The target was catechol 2,3-dioxygenase from Enterobacterales.

Target sequence: MAVTHGVQHIGLAVSNLEESAAFFTDLLGWQEVKRREDYPAIFVKDEALTLTLWKTQTEEPVQFNRKNNVGLHHLALRVETKDGLYEILEVLKAHQVEIEFEPTLIREGPSMHMMCYEPSGIRIEFYYPG

Starting nanobody (VHH) binder, numbered sequentially along the chain: QVQLQESGGGLVQPGGSLRLSCAASGFTVSSNPMSWVRQAPGEGREWVSSILGKSGFIYYADSVKGRFTIARDNVKNTLYLLMDSLKSDDTAVYYCARFDARAPKISWGQGTQVTVSS

Predicted complex (target, then binder):
């Protein structure tokens, strides 16, 4: 038995704070649960995960780069239905979200996933387990 | 339950203006992302403009930036598309769409025809 029990929260440094928060709240249906004006920061959650979004402290931040920077490679979010995965794709396209790849099978399936970049450039996966 | 009814389309000369309306029921227009999407004959759907629910962030397709304005009236529960400097390429059926992220589901109106012709 592990001494830890899941993820309490994940902190992300974001360059476009309000836009990144809106990605989760308006497009993914997450709830804003806290706002700090001093950092600034916005905390958002779904039923299982809390993200704490912290504005970068410079106007020219080093961009997210999974190939060059030690840290986050991507964040995978579970989607409960295949139809839901395709509906998310359409909404992300309509809101100028950069899509890396559209829904596809993982190997022979039945799992499917897609990949995009949220407004601050952090890599987000939507994962349908099948 | 959720219903979207577009109106305000018609025939207009190039350079003219129109205002499209989308009357909504079954939800509050400010609570969900809403979009205008158009479809010309024989073509796929093209996203025109969106306004996010809680944040109110607004997006426009490059083809309409500077000419079209999306707006909403929370009292009338209505989404608008104000179209100026219309071109023949803007001729299409215009649909109002609502996204419910928690379903997830996109709900569509019946559409309203816009024709830009000399």
């Amino acid at each position: 038995m592990a001494v830890t029990h899941g993820v309490q929260h994940i902190g992300l440094a974001v360059s476009n704070l309000e836009e990144s928060a809106a990605f989760f709240t308006d497009l993914l249906g997450w709830q804003e649960v806290k706002r700090r004006e001093d950092y600034p920061a916005i905390f958002v959650k779904d039923e299982a995960l809390t993200l704490t979004l912290w504005k970068t402290q410079t106007e020219e931040p080093v961009q997210f780069n999974r190939k060059n920077n030690v840290g986050l490679h991507h964040l995978a979010l579970r989607v409960e239905t295949k139809d839901g995965l395709y509906e998310i794709l359409e909404v992300l396209k309509a809101h100028q979200v950069e899509i890396e790849f559209e829904p596809t099978l993982i190997r022979e399936g039945p799992s499917m996933h897609m990949m995009c970049y949220e407004p601050s450039g952090i890599r987000i996966e939507f994962y349908y387990p099948g | 339950q959720v219903q979207l009814q577009e109106s305000g389309g018609g025939l207009v000369q190039p350079g003219g203006s129109l205002r499209l309306s989308c009357a909504a029921s079954g939800f509050t227009v400010s609570s969900n992302p809403m979009s205008w999407v158009r479809q010309a004959p024989g073509e796929g759907r093209e996203w025109v403009s969106s306004i996010l629910g809680k944040s109110g962030f607004i997006y426009y397709a490059d083809s309409v930036k500077g000419r079209f304005t999306i707006a909403r009236d929370n009292v009338k529960n209505t989404l608008y598309l104000l179209m100026d400097s219309l071109k023949s390429d803007d001729t299409a059926v215009y649909y109002c769409a609502r996204f419910d992220a928690r379903a997830p589901k996109i709900s569509w109106g019946q559409g309203t025809q816009v024709t830009v012709s000399s």

All structures and binding effects described here were computed, and only experiments could confirm them.

## Variant 1: positions 35 and 99

The first variant put threonine in place of the binder's Ser35 and leucine in place of its Phe99. Ser35, in the framework, only grazed target Ala94, while Phe99, in the CDR3 loop, rested against target Leu27 and Val91.

Predicted binding was reduced, so the starting design remained the current lead. The variant could not be placed reliably on the target, which left its contacts unknown. Leucine is hydrophobic but lacks the broad face of an aromatic ring, and it may have covered Leu27 and Val91 less well. With two substitutions made together, however, neither could be blamed alone.

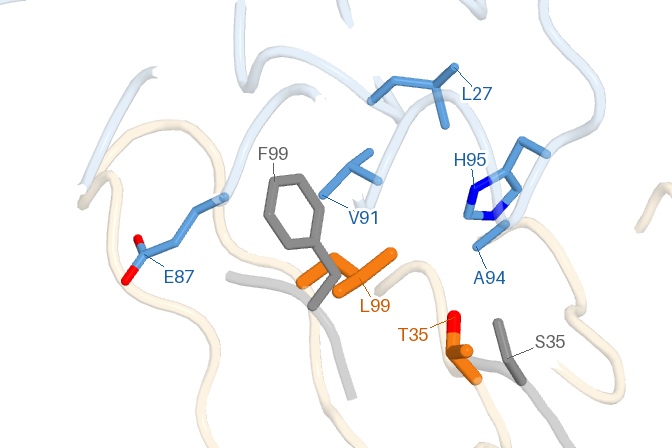
Leucine in place of Phe99 and threonine in place of Ser35, with old side chains in gray, new ones in orange, and target Leu27, Glu87, Val91, Ala94 and His95 in blue. In every panel, a dashed line is a polar contact in that particular model; a bond that most other predictions lack is treated as absent in the text.

## Variant 2: position 33

Next came glycine in place of Pro33, a CDR1 residue that lay against target Asp26.

This variant was inferior by the score and was set aside. Its position on the target was uncertain. Glycine has no side chain and frees a backbone that proline holds tightly, so lost contact surface and a looser loop were both plausible causes.

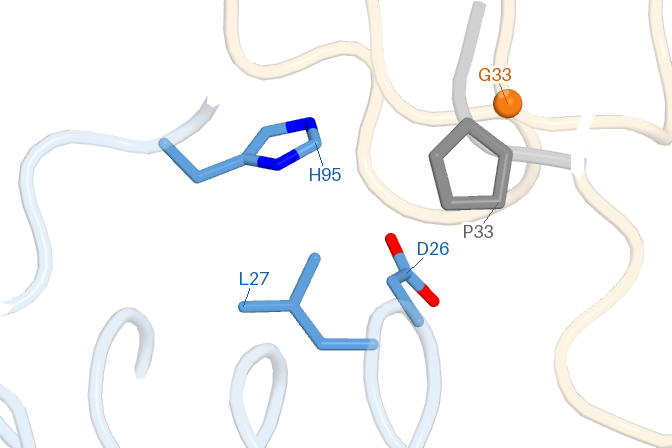
Glycine in place of Pro33, near target Asp26, Leu27 and His95.

## Variant 3: position 57

This variant carried asparagine in place of Phe57. The CDR2 ring had stretched across Glu18, Glu19 and Ala22 on a target helix.

The substitution reduced predicted binding, and the current lead stayed. No dependable model of the complex emerged. Although glutamates end in a charge, their stems are nonpolar, and together with alanine they can offer a ring a useful surface. A small, polar asparagine was probably a poor match for it.

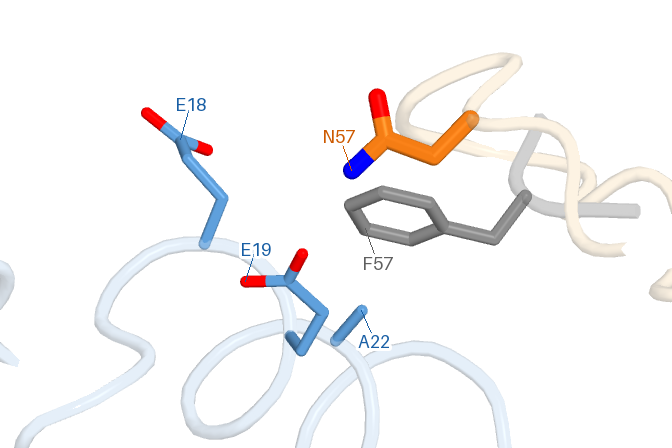
Asparagine in place of Phe57, beside target Glu18, Glu19 and Ala22.

## Variant 4: position 57 again

The same contact with target Glu18, Glu19 and Ala22 was then tested with tyrosine in place of the binder's Phe57.

By the score, this too was inferior to the current lead, and its binding geometry was unresolved. Tyrosine keeps the ring and adds only a hydroxyl, so aromatic character alone was evidently not enough. The hydroxyl may have lacked room, or shed water without finding a partner.

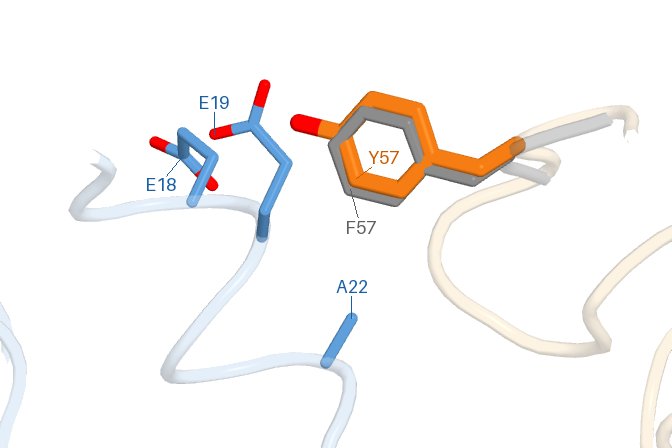
Tyrosine in place of Phe57, with target Glu18, Glu19 and Ala22.

## Variant 5: position 52

Here the binder had valine in place of Leu52, a CDR2 residue that touched both Asp26 and His95 of the target.

Predicted binding was reduced, and leucine was kept. The model gave no trustworthy contacts for the valine. Being shorter and branched closer to the backbone, it may have fallen short of the surface that leucine reached.

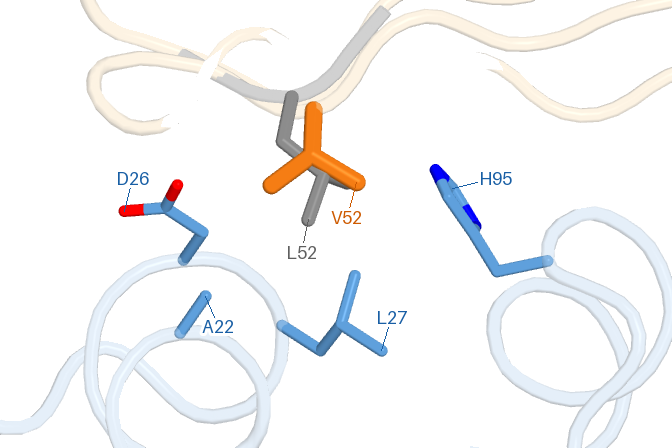
Valine in place of Leu52, among target Ala22, Asp26, Leu27 and His95.

## Variant 6: positions 52 and 102

Valine in place of Leu52 returned, now paired with leucine in place of Arg102. Leu52 had contacted target Asp26 and His95, and Arg102, in CDR3, had made a hydrogen bond to the backbone of target Gly29.

The pair proved inferior by the score and was dropped, with no clear bound arrangement to inspect. A leucine side chain cannot donate arginine's hydrogen bond. Still, the valine had already been unfavorable alone, so this result did not establish what Arg102 was worth.

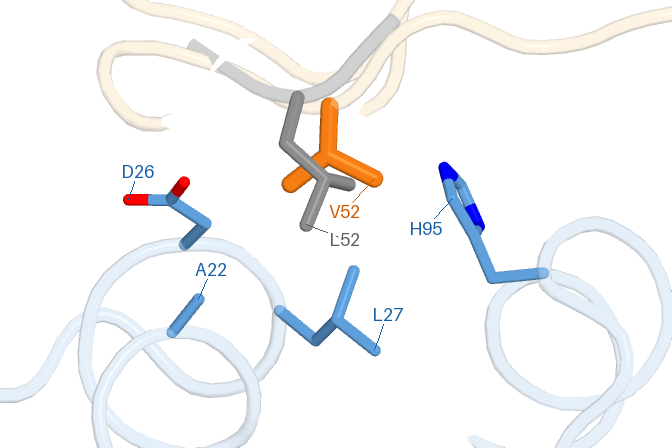
Valine in place of Leu52 in the paired variant, with target Ala22, Asp26, Leu27 and His95.

## Variant 7: position 99

With valine in place of Phe99, the binder's contact with target Leu27 and Val91 was changed on its own.

The result was reduced predicted binding, and the current lead held. Where the variant sat could not be settled. As with the earlier leucine, a smaller aliphatic side chain had replaced the ring, suggesting that this hydrophobic patch favored something larger and flatter.

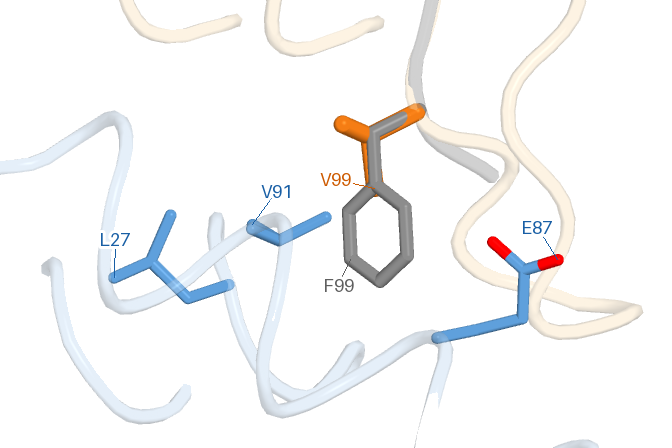
Valine in place of Phe99, overlaid on the earlier design's pose, with target Leu27, Glu87 and Val91.

## Variant 8: positions 52 and 57

Two CDR2 substitutions came together: alanine in place of Leu52 and arginine in place of Phe57. The leucine had met target Asp26 and His95, and the phenylalanine had covered target Glu18, Glu19 and Ala22.

This combination was inferior by the score and went no further. Arginine beside two glutamates might look attractive, but there was no reliable structure to show a salt bridge. Giving up two hydrophobic side chains may have outweighed any charge attraction, though their separate effects were unknown.

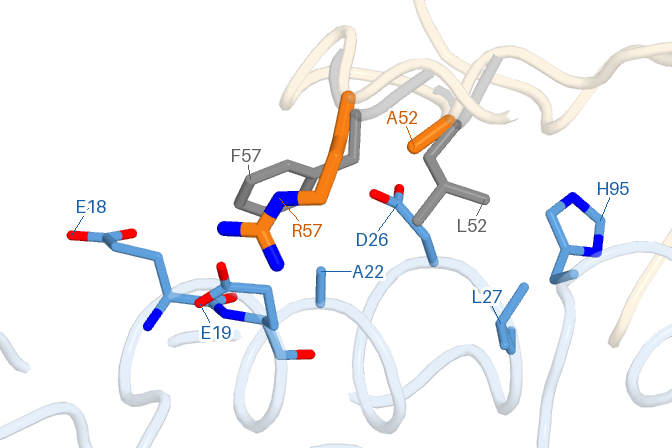
Arginine in place of Phe57 and alanine in place of Leu52, superimposed on the earlier design's pose, with target Glu18, Glu19, Ala22, Asp26 and His95.

## Variant 9: position 101

This variant introduced tryptophan in place of Ala101, whose methyl group in CDR3 sat against target Leu28.

Predicted binding was reduced, so alanine stayed. The tryptophan's contacts could not be assigned. Its large double ring may simply not have fitted where the loop approached the target closely.

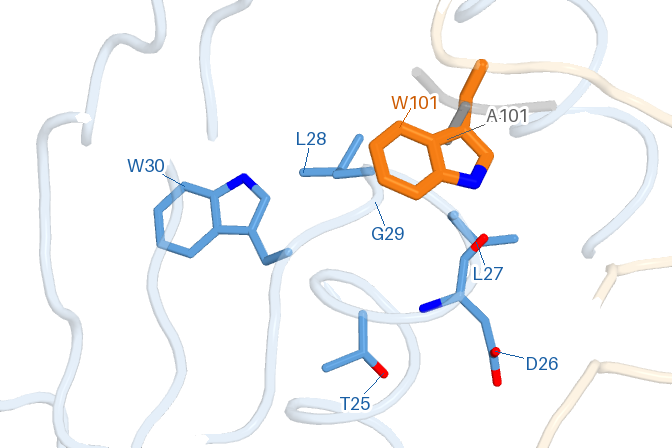
Tryptophan in place of Ala101, laid onto the earlier design's pose, beside the target stretch from Thr25 to Trp30.

## Variant 10: position 54

Glutamate in place of Lys54 reversed a charge in CDR2. The lysine had used its backbone to form a hydrogen bond with target Asp26.

The variant came out inferior by the score and was not retained. Its placement was too doubtful to reveal new contacts. A backbone bond can in principle survive a change of side chain, so a likelier explanation was repulsion between the new carboxylate and Asp26.

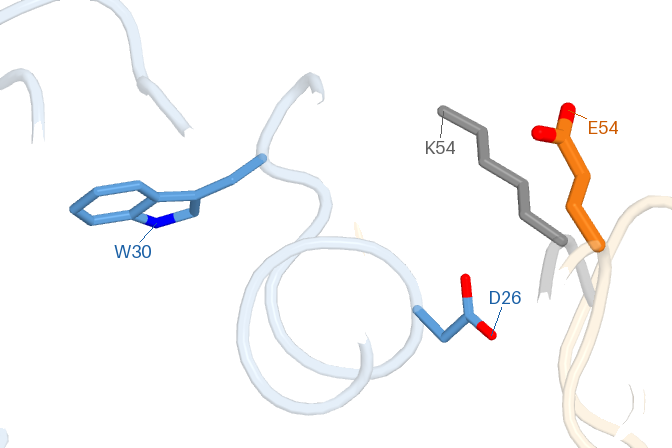
Glutamate in place of Lys54, near target Asp26 and Trp30.

## Variant 11: position 106

In CDR3, the binder received arginine in place of Ile106, which had only brushed target Glu87 and Glu90.

Predicted binding was reduced, leaving the starting design as the current lead. No well-defined complex was obtained, and the light original contacts did not explain the loss. Nearby acidic residues were not enough to make a positive charge favorable.

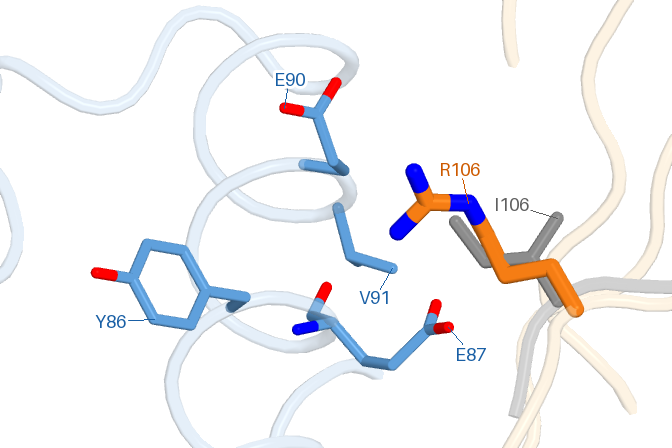
Arginine in place of Ile106, overlaid on the earlier design's pose, with target Tyr86, Glu87, Glu90 and Val91.

## Variant 12: position 33

This variant had leucine in place of Pro33, the CDR1 residue that leaned on target Asp26.

Predicted binding was greatly improved, and the variant became the current lead. Leu33 lay against target His95. The binder's framework residue Trp47 also gained contact with target His95 and Glu90, including a hydrogen bond to the latter. Meanwhile, binder Leu52 lost contact with His95, and binder Pro104 lost contact with target Glu87.

As the only substitution, leucine could take the credit. Its longer hydrophobic side chain probably filled space beside His95 and let the binder settle more closely on that helix. This reading also fitted the loss with glycine, which had nothing to fill the space with.

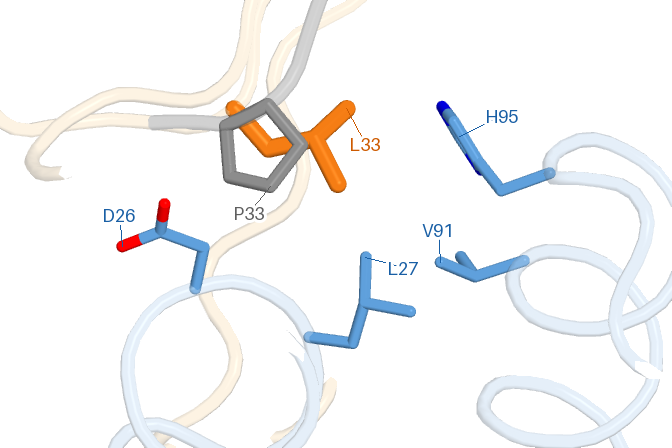
Leucine in place of Pro33, among target Asp26, Leu27, Val91 and His95.

## Variant 13: positions 53 and 106

The Leu33 design was given arginine in place of Gly53 and threonine in place of Ile106. Gly53, in CDR2, made only glancing contact with target Asp26. Ile106 was by now well engaged, touching target Glu87, Glu90 and Val91 and forming a hydrogen bond to Glu87 through its own backbone.

The variant was far inferior by the score, and both substitutions were discarded. It had no credible bound structure. Threonine may have removed useful hydrophobic surface, while arginine may have crowded the loop near Asp26 or strained a turn suited to glycine. Either or both could have been responsible.

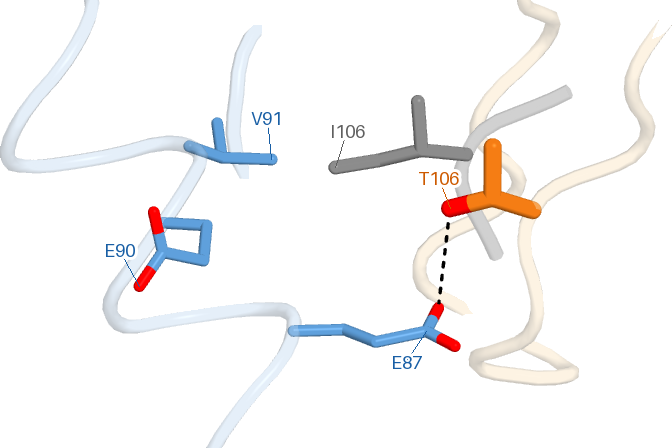
Threonine in place of Ile106, facing target Glu87, Glu90 and Val91.

## Variant 14: positions 54 and 99

Again starting from the Leu33 design, this variant combined methionine in place of Lys54 with tyrosine in place of Phe99. Lys54 had its backbone hydrogen bond to target Asp26, and Phe99 at this stage rested on target Val91.

The pair was superior by the score and became the current lead. Met54 kept the backbone bond and added contact with target Thr25 and Asp26. Tyr99 touched target Leu27 and Val91 and formed a hydrogen bond to the backbone of Leu27. Elsewhere, the backbone of binder Gly53 gained a hydrogen bond to Asp26, and binder Pro104 regained contact with target Glu87.

Tyrosine plausibly helped by keeping the ring that leucine and valine lacked while adding a polar anchor. Methionine offered contact surface without glutamate's negative charge. Neither was tested alone, so the gain belonged to the pair.

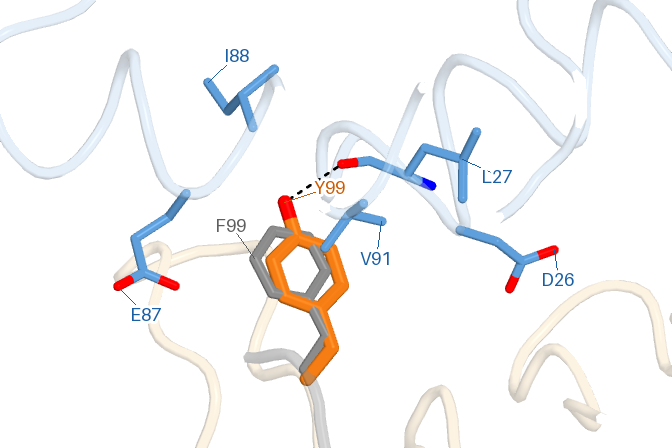
Tyrosine in place of Phe99, with target Asp26, Leu27, Glu87, Ile88 and Val91.

## Variant 15: position 104

The design carrying Leu33, Met54 and Tyr99 received alanine in place of Pro104. This CDR3 proline had nestled against Gly84, Glu87 and Ile88 on a target helix.

Predicted binding was reduced, and proline was retained. Ala104 still touched Gly84 and Ile88 but no longer reached Glu87. Hydrogen bonds also disappeared between binder Gly53 and target Asp26, binder Arg102 and target Gly29, and binder Ile106 and target Glu87. Such scattered losses suggested that the rigid proline helped shape CDR3 and thereby seat the whole binder.

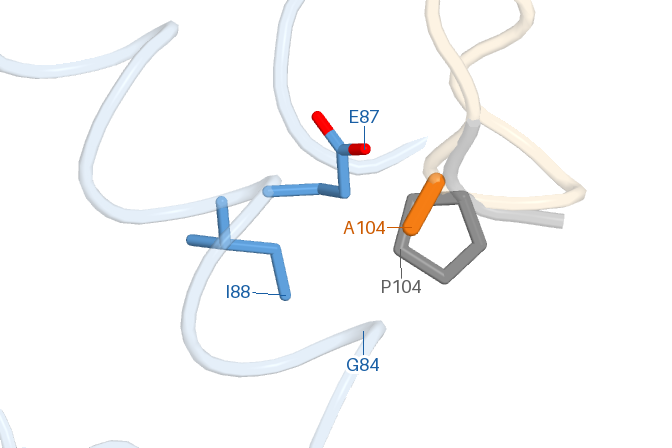
Alanine in place of Pro104, against target Gly84, Glu87 and Ile88.

## The resulting design and the target's preferences

The best design overall was variant 14, with leucine in place of Pro33, methionine in place of Lys54 and tyrosine in place of Phe99. It was far superior to the starting design by the score, and its interface was predicted with confidence.

Final sequence: QVQLQESGGGLVQPGGSLRLSCAASGFTVSSNLMSWVRQAPGEGREWVSSILGMSGFIYYADSVKGRFTIARDNVKNTLYLLMDSLKSDDTAVYYCARYDARAPKISWGQGTQVTVSS

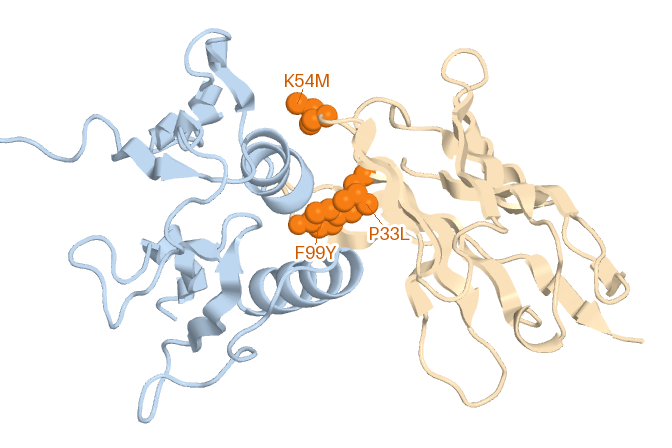
The whole final complex, with the target in pale blue, the binder in pale orange, and the side chains that differ from the start as orange spheres.

The predictions favored a binder that spanned two helical stretches of the target. Along the stretch from Gly84 to His95, they favored a sizeable hydrophobic side chain at binder position 33, where leucine joined Trp47, Ser50 and Tyr59 around target His95. A rigid Pro104 and a hydrophobic Ile106 suited the surface around target Glu87. An aromatic ring at binder position 99 bridged target Val91 and Leu27, with tyrosine also supplying a hydrogen bond.

Along the stretch from Glu18 to Leu28, target Asp26 was held by backbone hydrogen bonds from binder Gly53, Met54 and Ser55, and by the Ser55 side chain. Here the predictions favored leucine at binder position 52, phenylalanine at 57, a small residue at 101 and a non-acidic one such as methionine at 54. Binder Arg102 bonded to the backbone of target Gly29, although its value was never isolated.

The predictions argued against shrinking binder positions 33, 52, 99 or 104, adding polarity at 57 or great bulk at 101, and placing a negative charge beside target Asp26. No variant that added arginine near the target's acidic residues was favored, so close nonpolar fit and well-placed hydrogen bonds appeared to be better guides than opposite charge alone.